# Side-chain replacements in a nanobody against a Paenibacillus DUF2691 protein

The starting design is a 126-residue nanobody, modelled with its three CDR loops and part of its framework lying across strands and loops of the target, a DUF2691 domain-containing protein from Paenibacillus. All structures and effects described here are computed predictions, plausible but untested by experiment.

Target sequence: MRGISFEIPNEYGKWLPNILKPIDCKEYNWIIGAGEEYKLQDNDLVSLFPDDVDILKGKELLQFIDTTEPQYIIFADLKAFPLESNLLEIDSYEDFLISDCELILLIVDSVYTSLYCKDVETLNELYANASSLNVDSLTYITDDNNFSKKLKVR

Starting nanobody: EVQLVESGGGVVQPGGSLRLSCAASGFTFSDSNMYWYRQAAGIERELIASITSFGVALYVKSVKGRFTISRDNSENTMYLQMNSLRAEDTGLYYCAKNRRLRVGGLFFFKGGGYYWGQGTLVTVSS

In silico complex, binder last:
């Protein structure tokens, strides 16, 4: 088991917090890759993250994503590293495996969503949570379905 | 090679209408989600609408109800019908597609993730 993949609808929604609901984000430091993530604030579409952000503590991540405003995500690239671990740029599944990174969330093209997670029990919780979100094409990513060797959105 | 060519821009009075076209070639248009962005002078490009390969549209609030995105997969063309135009709609309008090399294998190609057209200018002046 490598991860899960599914398709979110092309809609505004609370996507990042709902997808990550099984994860205690505060237990991790997060690398925020180059993305295109928006929220609706007072009828305006504004960036979800500040410019120049690349590393957030879990509390800071939650300040940006765990809000009442609906989101629209074209690209998202969030990578969770345990506290006190070495942060490493991750480009491939092989990089992921040798690193301290525990979880990767990728959203591309507004719809296509993947989660990679080393812990199988956590991955099963992510699967069950995703199934409750009215997503399409939910499936496990395995060694045999060989979908992607790149784990970044840009 | 991917090409996106916008047309249909022009000068129009407030309250007027324009229809933009985006002619696409060099990829399987019917498999691509497509986007309209606009750029006012001195401002970064902003998303205004998107449409999935199956025709599901999303709009930003400032244009919802006034603009309609559509596509004709048989003509490899995306459209933006703009009604009730306002001065703040003035800008350069771009169509875009994401760079996606493999379907189902969540590949992401380097280089910012988009192909862009050259843009078509819309001027709404009183």
């Amino acid at each position: 088991m490598r991860g899960i993949s599914f398709e979110i609808p092309n809609e505004y929604g609370k996507w990042l917090p709902n997808i990550l609901k099984p994860i205690d984000c505060k237990e991790y430091n997060w690398i925020i890759g180059a993305g295109e993530e928006y929220k609706l604030q007072d009828n305006d579409l504004v960036s979800l993250f500040p410019d120049d952000v690349d590393i957030l503590k879990g509390k800071e991540l939650l300040q940006f994503i765990d809000t009442t405003e609906p989101q629209y995500i074209i690209f998202a690239d969030l990578k969770a590293f345990p506290l006190e671990s070495n942060l490493l740029e991750i480009d491939s599944y092989e990089d992921f495996l040798i690193s301290d990174c525990e979880l990767i969330l990728l959203i591309v093209d507004s719809v296509y969503t993947s989660l990679y997670c080393k812990d199988v029990e956590t991955l099963n919780e992510l699967y069950a949570n995703a199934s409750s979100l009215n997503v399409d094409s939910l499936t496990y990513i395995t060694d045999d379905n060989n979908f992607s060797k790149k784990l970044k959105v840009r | 090679e991917v090409q996106l060519v916008e047309s249909g821009g022009g000068v129009v009075q407030p309250g007027g209408s324009l229809r933009l076209s985006c002619a696409a070639s060099g990829f399987t248009f019917s498999d691509s989600n497509m986007y309209w962005y606009r750029q006012a002078a001195g401002i970064e490009r902003e998303l205004i609408a998107s449409i999935t390969s199956f025709g599901v549209a999303l709009y930003v609030k400032s244009v919802k109800g006034r603009f309609t995105i559509s596509r004709d997969n048989s003509e490899n063309t995306m459209y933006l019908q703009m009604n009730s135009l306002r001065a703040e709609d003035t800008g350069l309008y771009y169509c875009a597609k994401n760079r996606r090399l493999r379907v189902g294998g969540l590949f992401f190609f380097k280089g910012g993730g988009y192909y862009w057209g050259q843009g078509t200018l819309v001027t709404v002046s009183s």

Residues are numbered sequentially along each chain, without an antibody numbering scheme. The nanobody's CDR1 and CDR3 meet around target D109, while CDR2 runs along the target loop N10 to Y12. Framework side chains reach target strand residues including E36, Y72 and I74. Each mutant is made from, and compared with, the best design so far, called the template.

## 1. What does L58D do in CDR2?

Predicted affinity falls sharply, and the template keeps leucine. Binder L58 rests against target N10, E11, Y12 and Y72, whereas the mutant cannot be placed reliably. Aspartate probably suits this spot poorly because it removes nonpolar surface from the tyrosines and brings a negative charge near E11.

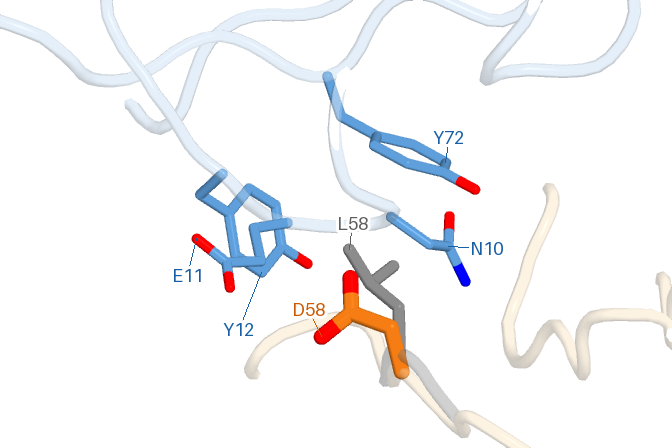
L58D laid onto the template's pose beside target N10, E11, Y12 and Y72, with the old side chain gray, the new one orange and target residues blue. The close-ups each come from a single predicted structure, whose polar contacts are dashed; some don't hold up in repeat predictions, and the text doesn't count them.

## 2. How does F107K fare in CDR3?

It ranks far worse and is dropped. Binder F107 lies against target loop residue S148, and with lysine the model finds no dependable binding arrangement. That modest contact hardly explains so large a loss, so the ring may also help shape CDR3.

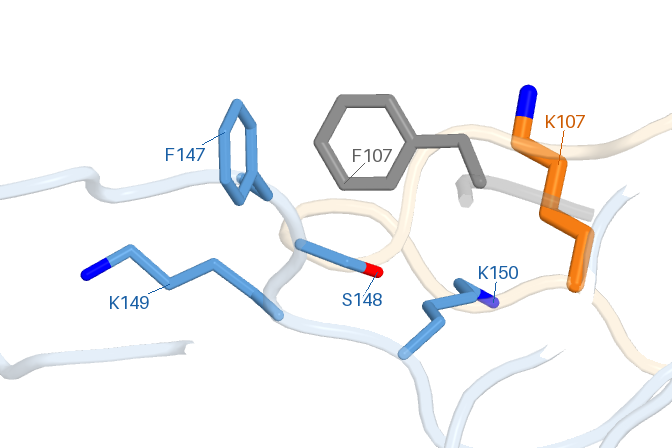
F107K on the template's pose, with target F147, S148, K149 and K150.

## 3. What happens with G113Y?

This replacement is predicted to be severely damaging, so glycine stays. Binder G113, in CDR3, only grazes target F75, and the mutant's placement is uncertain. There may be no room for a ring here, or the loop may need glycine's backbone freedom.

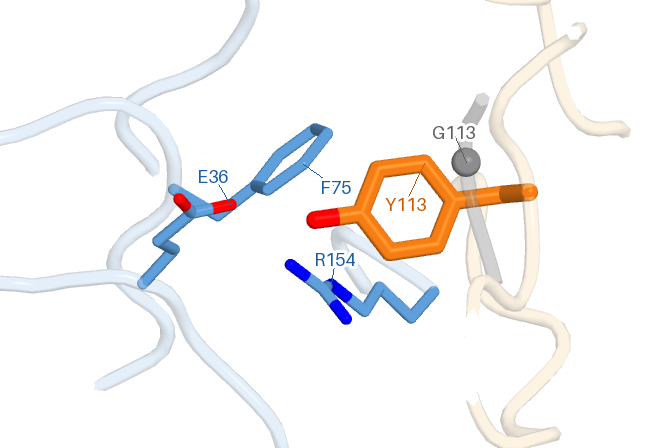
G113Y on the template's pose, with target E36, F75 and R154.

## 4. What does N33I do in CDR1?

Predicted affinity rises, and this mutant becomes the template. Binder N33 touches target D109 and hydrogen-bonds to its backbone. Isoleucine gives up the bond but stays against D109 and also reaches target V111 and Y112. The wider nonpolar contact seems to be worth more than the lost bond.

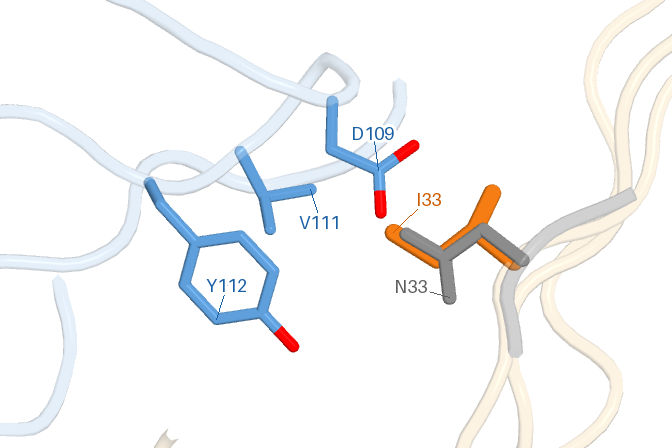
N33I with target D109, V111 and Y112.

## 5. How does G111R compare?

It comes out far behind in the prediction and is discarded. Binder G111 has no consistent contact with the target, yet arginine leaves the complex without a reliable pose. The contacts do not explain this, though CDR3 may need a small, flexible residue here.

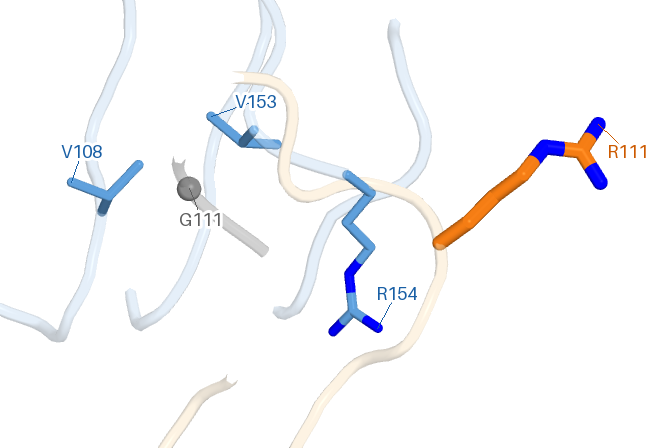
G111R on the template's pose, with target V108, V153 and R154.

## 6. What comes of N98T+K110S?

The pair is predicted to strengthen binding, and both replacements enter the template. Binder T98 sits against target F75 and D109, as asparagine does, and adds a hydrogen bond to D109. Binder position 110 makes no lasting contact as either lysine or serine. The visible change is at 98, but neither replacement is tested alone, so the credit stays with the pair.

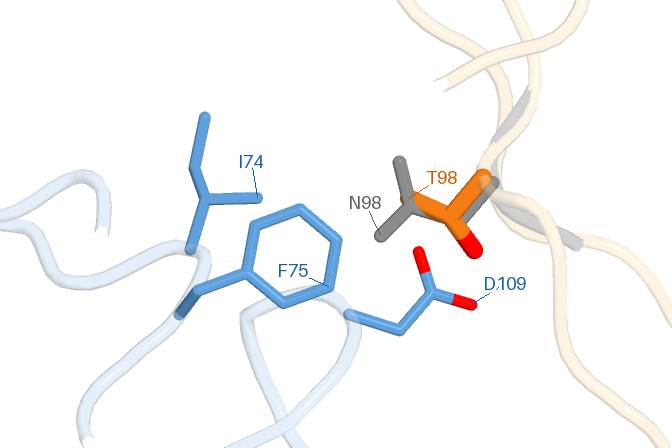
N98T with target I74, F75 and D109.

## 7. Where does I33R+G113I rank?

It ranks far below the template, which is unchanged. Binder I33 lies against target D109 and V111, and binder G113 brushes target F75 and R154; the mutant has no trustworthy pose. Arginine might seem a natural partner for D109, but it cannot be judged separately here, since losing G113 could be enough to cause the drop.

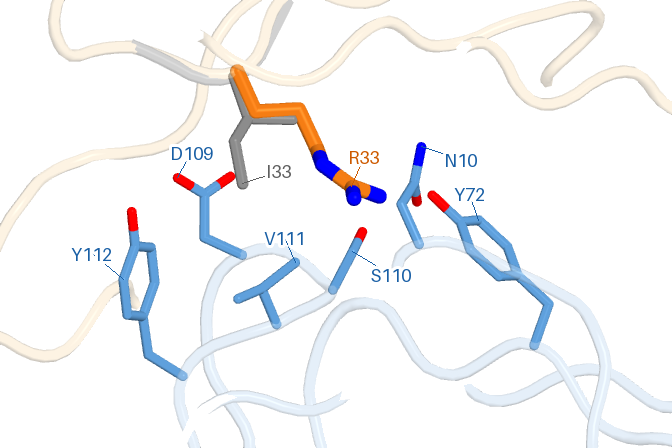
I33R on the template's pose, with target residues including D109, V111 and Y112.

## 8. What difference does T98I make?

It is predicted to be tolerated, with no clear gain, so threonine stays. Binder I98 keeps the contacts with target F75 and D109 but loses the hydrogen bond to D109. Both side chains branch at the beta carbon, which suggests that this shape can serve without the bond.

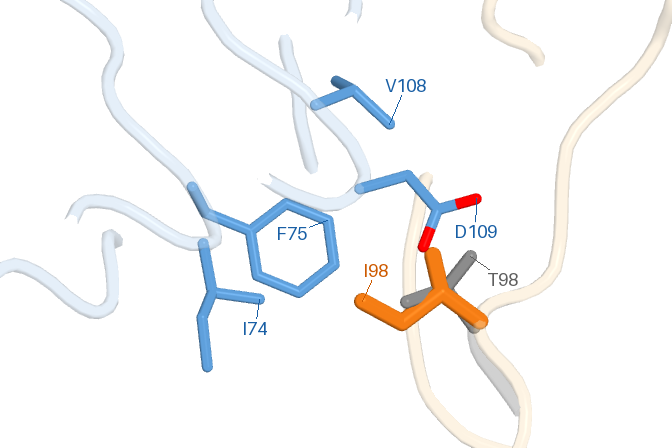
T98I with target I74, F75, V108 and D109.

## 9. How does S50T fare in CDR2?

The replacement is predicted to weaken binding and is left out. Like serine, binder T50 hydrogen-bonds to target N10 and Y72, and it also presses against Y72. The extra methyl group may crowd a snug polar site, so an added contact need not be a benefit.

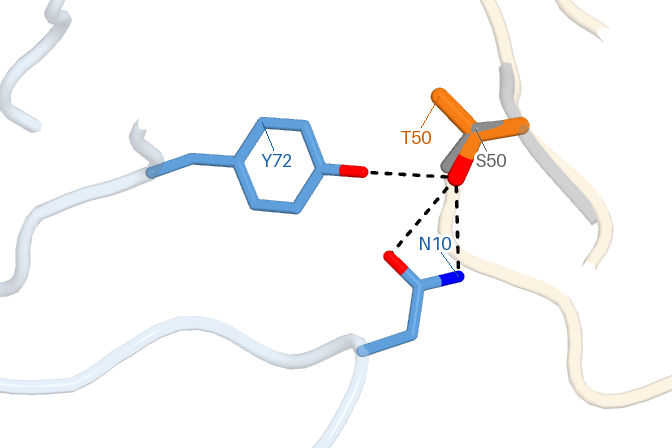
S50T with target N10 and Y72.

## 10. What is the effect of Y35L+G113H?

Predicted affinity falls steeply, and neither replacement is kept. Binder Y35 leans on target I74 and hydrogen-bonds to target S110 and to both the side chain and backbone of D109. Leucine's side chain cannot form those bonds, while histidine adds bulk where binder G113 skims target F75 and R154. The mutant cannot be positioned with confidence, and either replacement could be responsible.

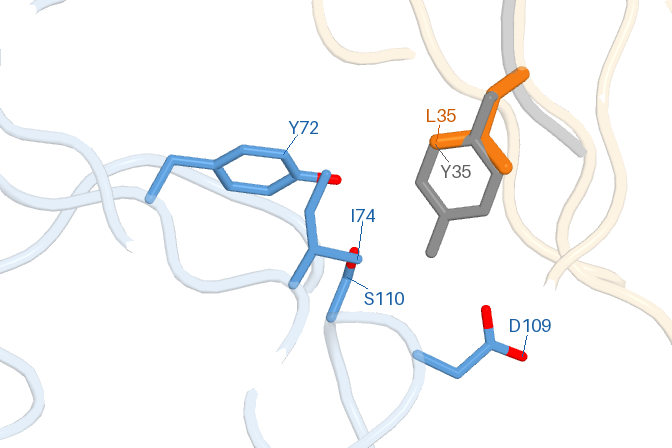
Y35L on the template's pose, with target Y72, I74, D109 and S110.

## 11. What does R100L do in CDR3?

It comes out ahead in the prediction and becomes the template. Binder R100 forms a salt bridge with target D109 and lies along V108, D109 and Y112. Leucine keeps only the packing against D109 and Y112, and elsewhere a hydrogen bond from binder K61 to target N43 disappears. These losses do not explain the gain. Possibly a compact nonpolar side chain is less costly to bury than a long charged one.

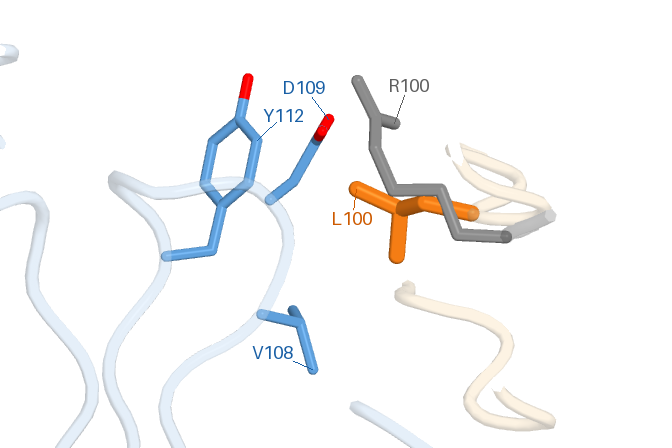
R100L with target V108, D109 and Y112.

## 12. What happens with S50L+L58D?

This mutant ranks far worse, leaving the template as it is. The nanobody shifts on the target. Binder position 50 trades its hydrogen bonds to target N10 and Y72 for packing against Y38 and I74, and position 58 leaves the target's N10 to Y12 loop and Y72 to hydrogen-bond with Y38.

New contacts appear, including a bond from binder S53 to target N10, but binder I33 moves from target D109 and V111 onto I74, which binder Y35 no longer touches. The new arrangement seems a poor substitute. Because L58D alone is predicted to be very damaging, the share due to S50L is unclear.

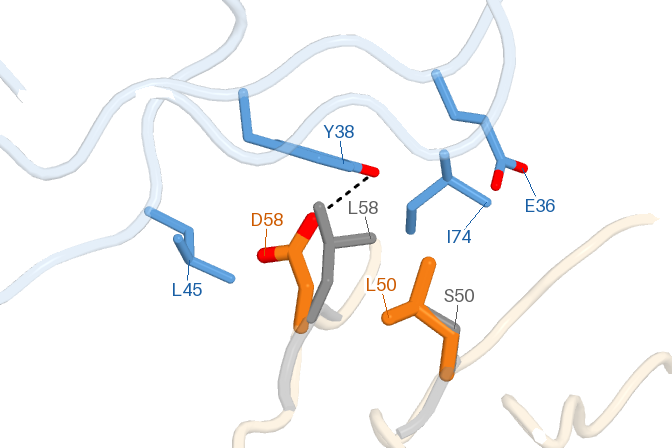
S50L+L58D with the template laid onto the mutant's pose, beside target E36, Y38, L45 and I74.

## 13. How does T98L compare?

Predicted affinity falls, so the template retains threonine. Binder L98 still touches target F75 and D109 and reaches V108, but has no hydrogen bond to D109. Isoleucine also lacks that bond and is tolerated, so shape is the likelier cause: leucine branches farther from the backbone and may fit less comfortably.

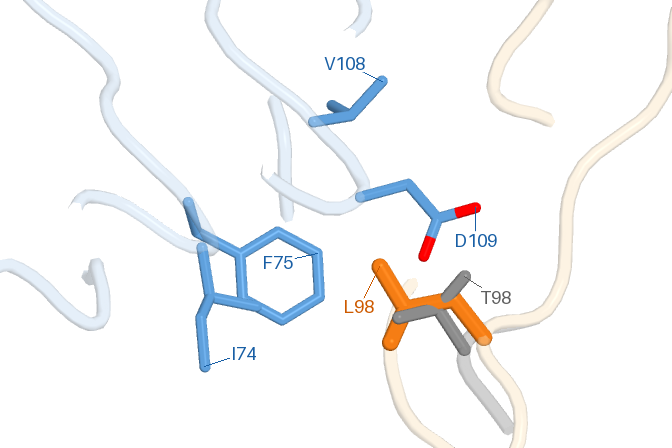
T98L with target I74, F75, V108 and D109.

## 14. What difference does D31N make in CDR1?

The ranking is essentially unchanged, and aspartate stays. Binder position 31 makes only glancing contact with target Y112 in either form, so its charge appears to matter little.

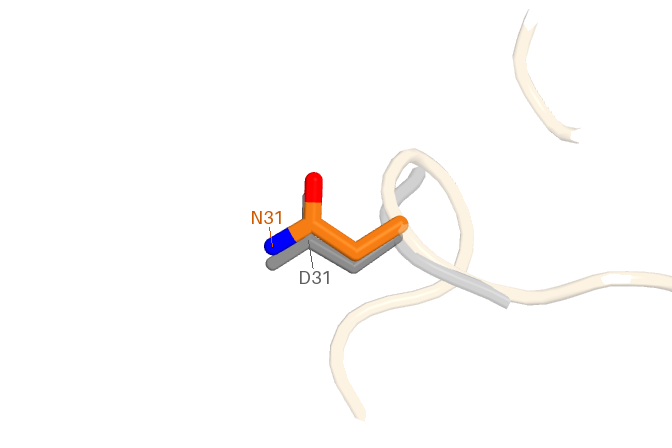
D31N, with no target residue close enough to be drawn.

## 15. Where does F108M rank?

It comes out about level with the template and is not adopted. In this template, binder F108 lightly touches target F147 and S148, while methionine grazes only F147. Such loose contact apparently does not require an aromatic ring.

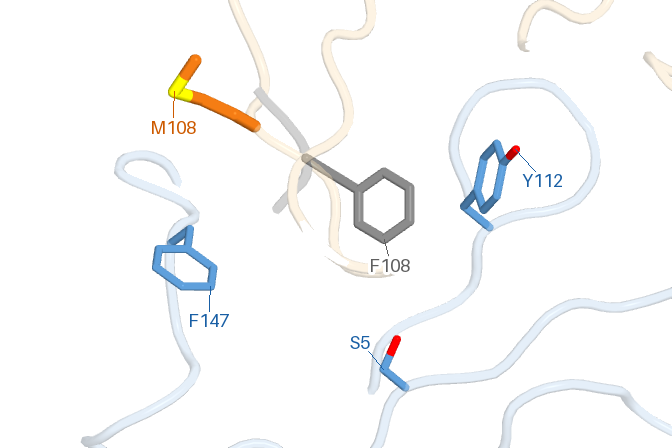
F108M with target S5, Y112 and F147.

## 16. What is the effect of S110G in CDR3?

Predicted affinity holds about steady, and serine remains. Binder S110 just reaches target K150, a contact that glycine loses. Elsewhere, binder L100 gains packing against target V108, and binder Y114 against target E36, without evident benefit.

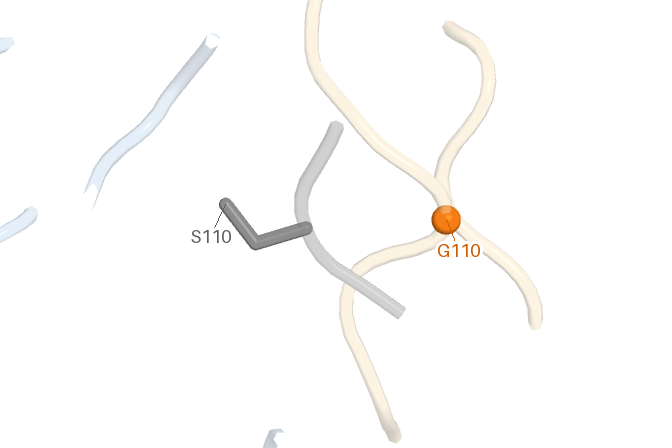
S110G with the template laid onto the mutant's pose and no target residue near enough to be drawn.

## 17. How does V56K fare in CDR2?

It is predicted to be tolerated but brings no clear advantage, so valine stays. Binder K56 preserves the backbone hydrogen bond to target N10, adds packing against it and forms a salt bridge with target E11. That bridge may gain too little over the same charges' interactions with water to change the ranking.

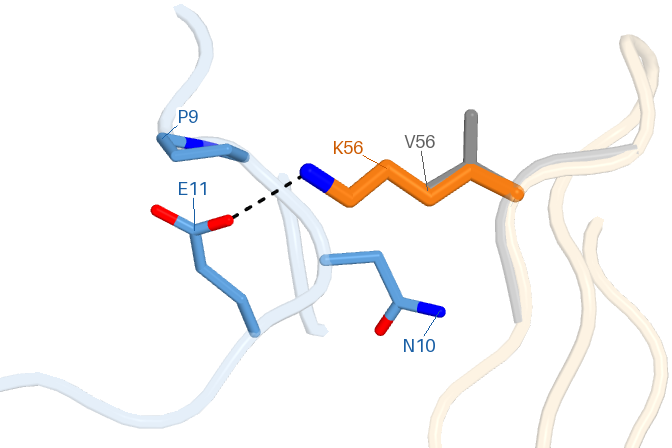
V56K with target P9, N10 and E11.

## Which design ranks best overall?

Mutant 11 does, carrying N33I+N98T+R100L+K110S relative to the start. It ranks far better than the starting design, and its interface is predicted with confidence.

Final nanobody: EVQLVESGGGVVQPGGSLRLSCAASGFTFSDSIMYWYRQAAGIERELIASITSFGVALYVKSVKGRFTISRDNSENTMYLQMNSLRAEDTGLYYCAKTRLLRVGGLFFFSGGGYYWGQGTLVTVSS

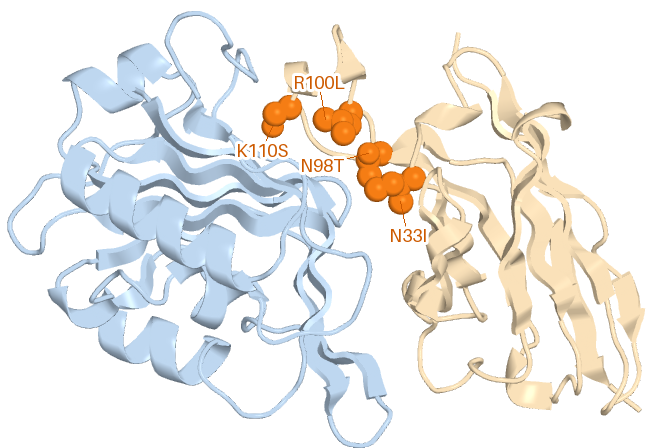
The whole final complex, with the target pale blue, the binder pale orange and the side chains that differ from the start as orange spheres.

## What does this target want from a binder?

Around target D109, V111 and Y112, the predictions favor aliphatic side chains, isoleucine at binder position 33 and leucine at 100, even at the cost of a hydrogen bond or salt bridge. Target D109 still has polar partners in binder Y35 and T98. At binder position 98, beside target F75, beta-branched threonine or isoleucine is preferred to leucine.

Around target N10, Y12 and Y72, the predictions favor a small, polar serine at binder position 50 and a nonpolar leucine at 58. Binder Y37 and Y114 also hydrogen-bond to target E36, and binder L47 covers target Y72 and I74, although no mutant tests these positions. Binder positions 31, 56, 108 and 110 accept the alternatives tried.

The predictions argue against aspartate at binder position 58, extra bulk at 50, lysine in place of F107, and large side chains at G111 or G113. Binder Y35 is also worth keeping, though its loss is tested only in a pair. The two glycines have little contact with the target, which suggests that preserving the shape of CDR3 matters alongside choosing the side chains that touch.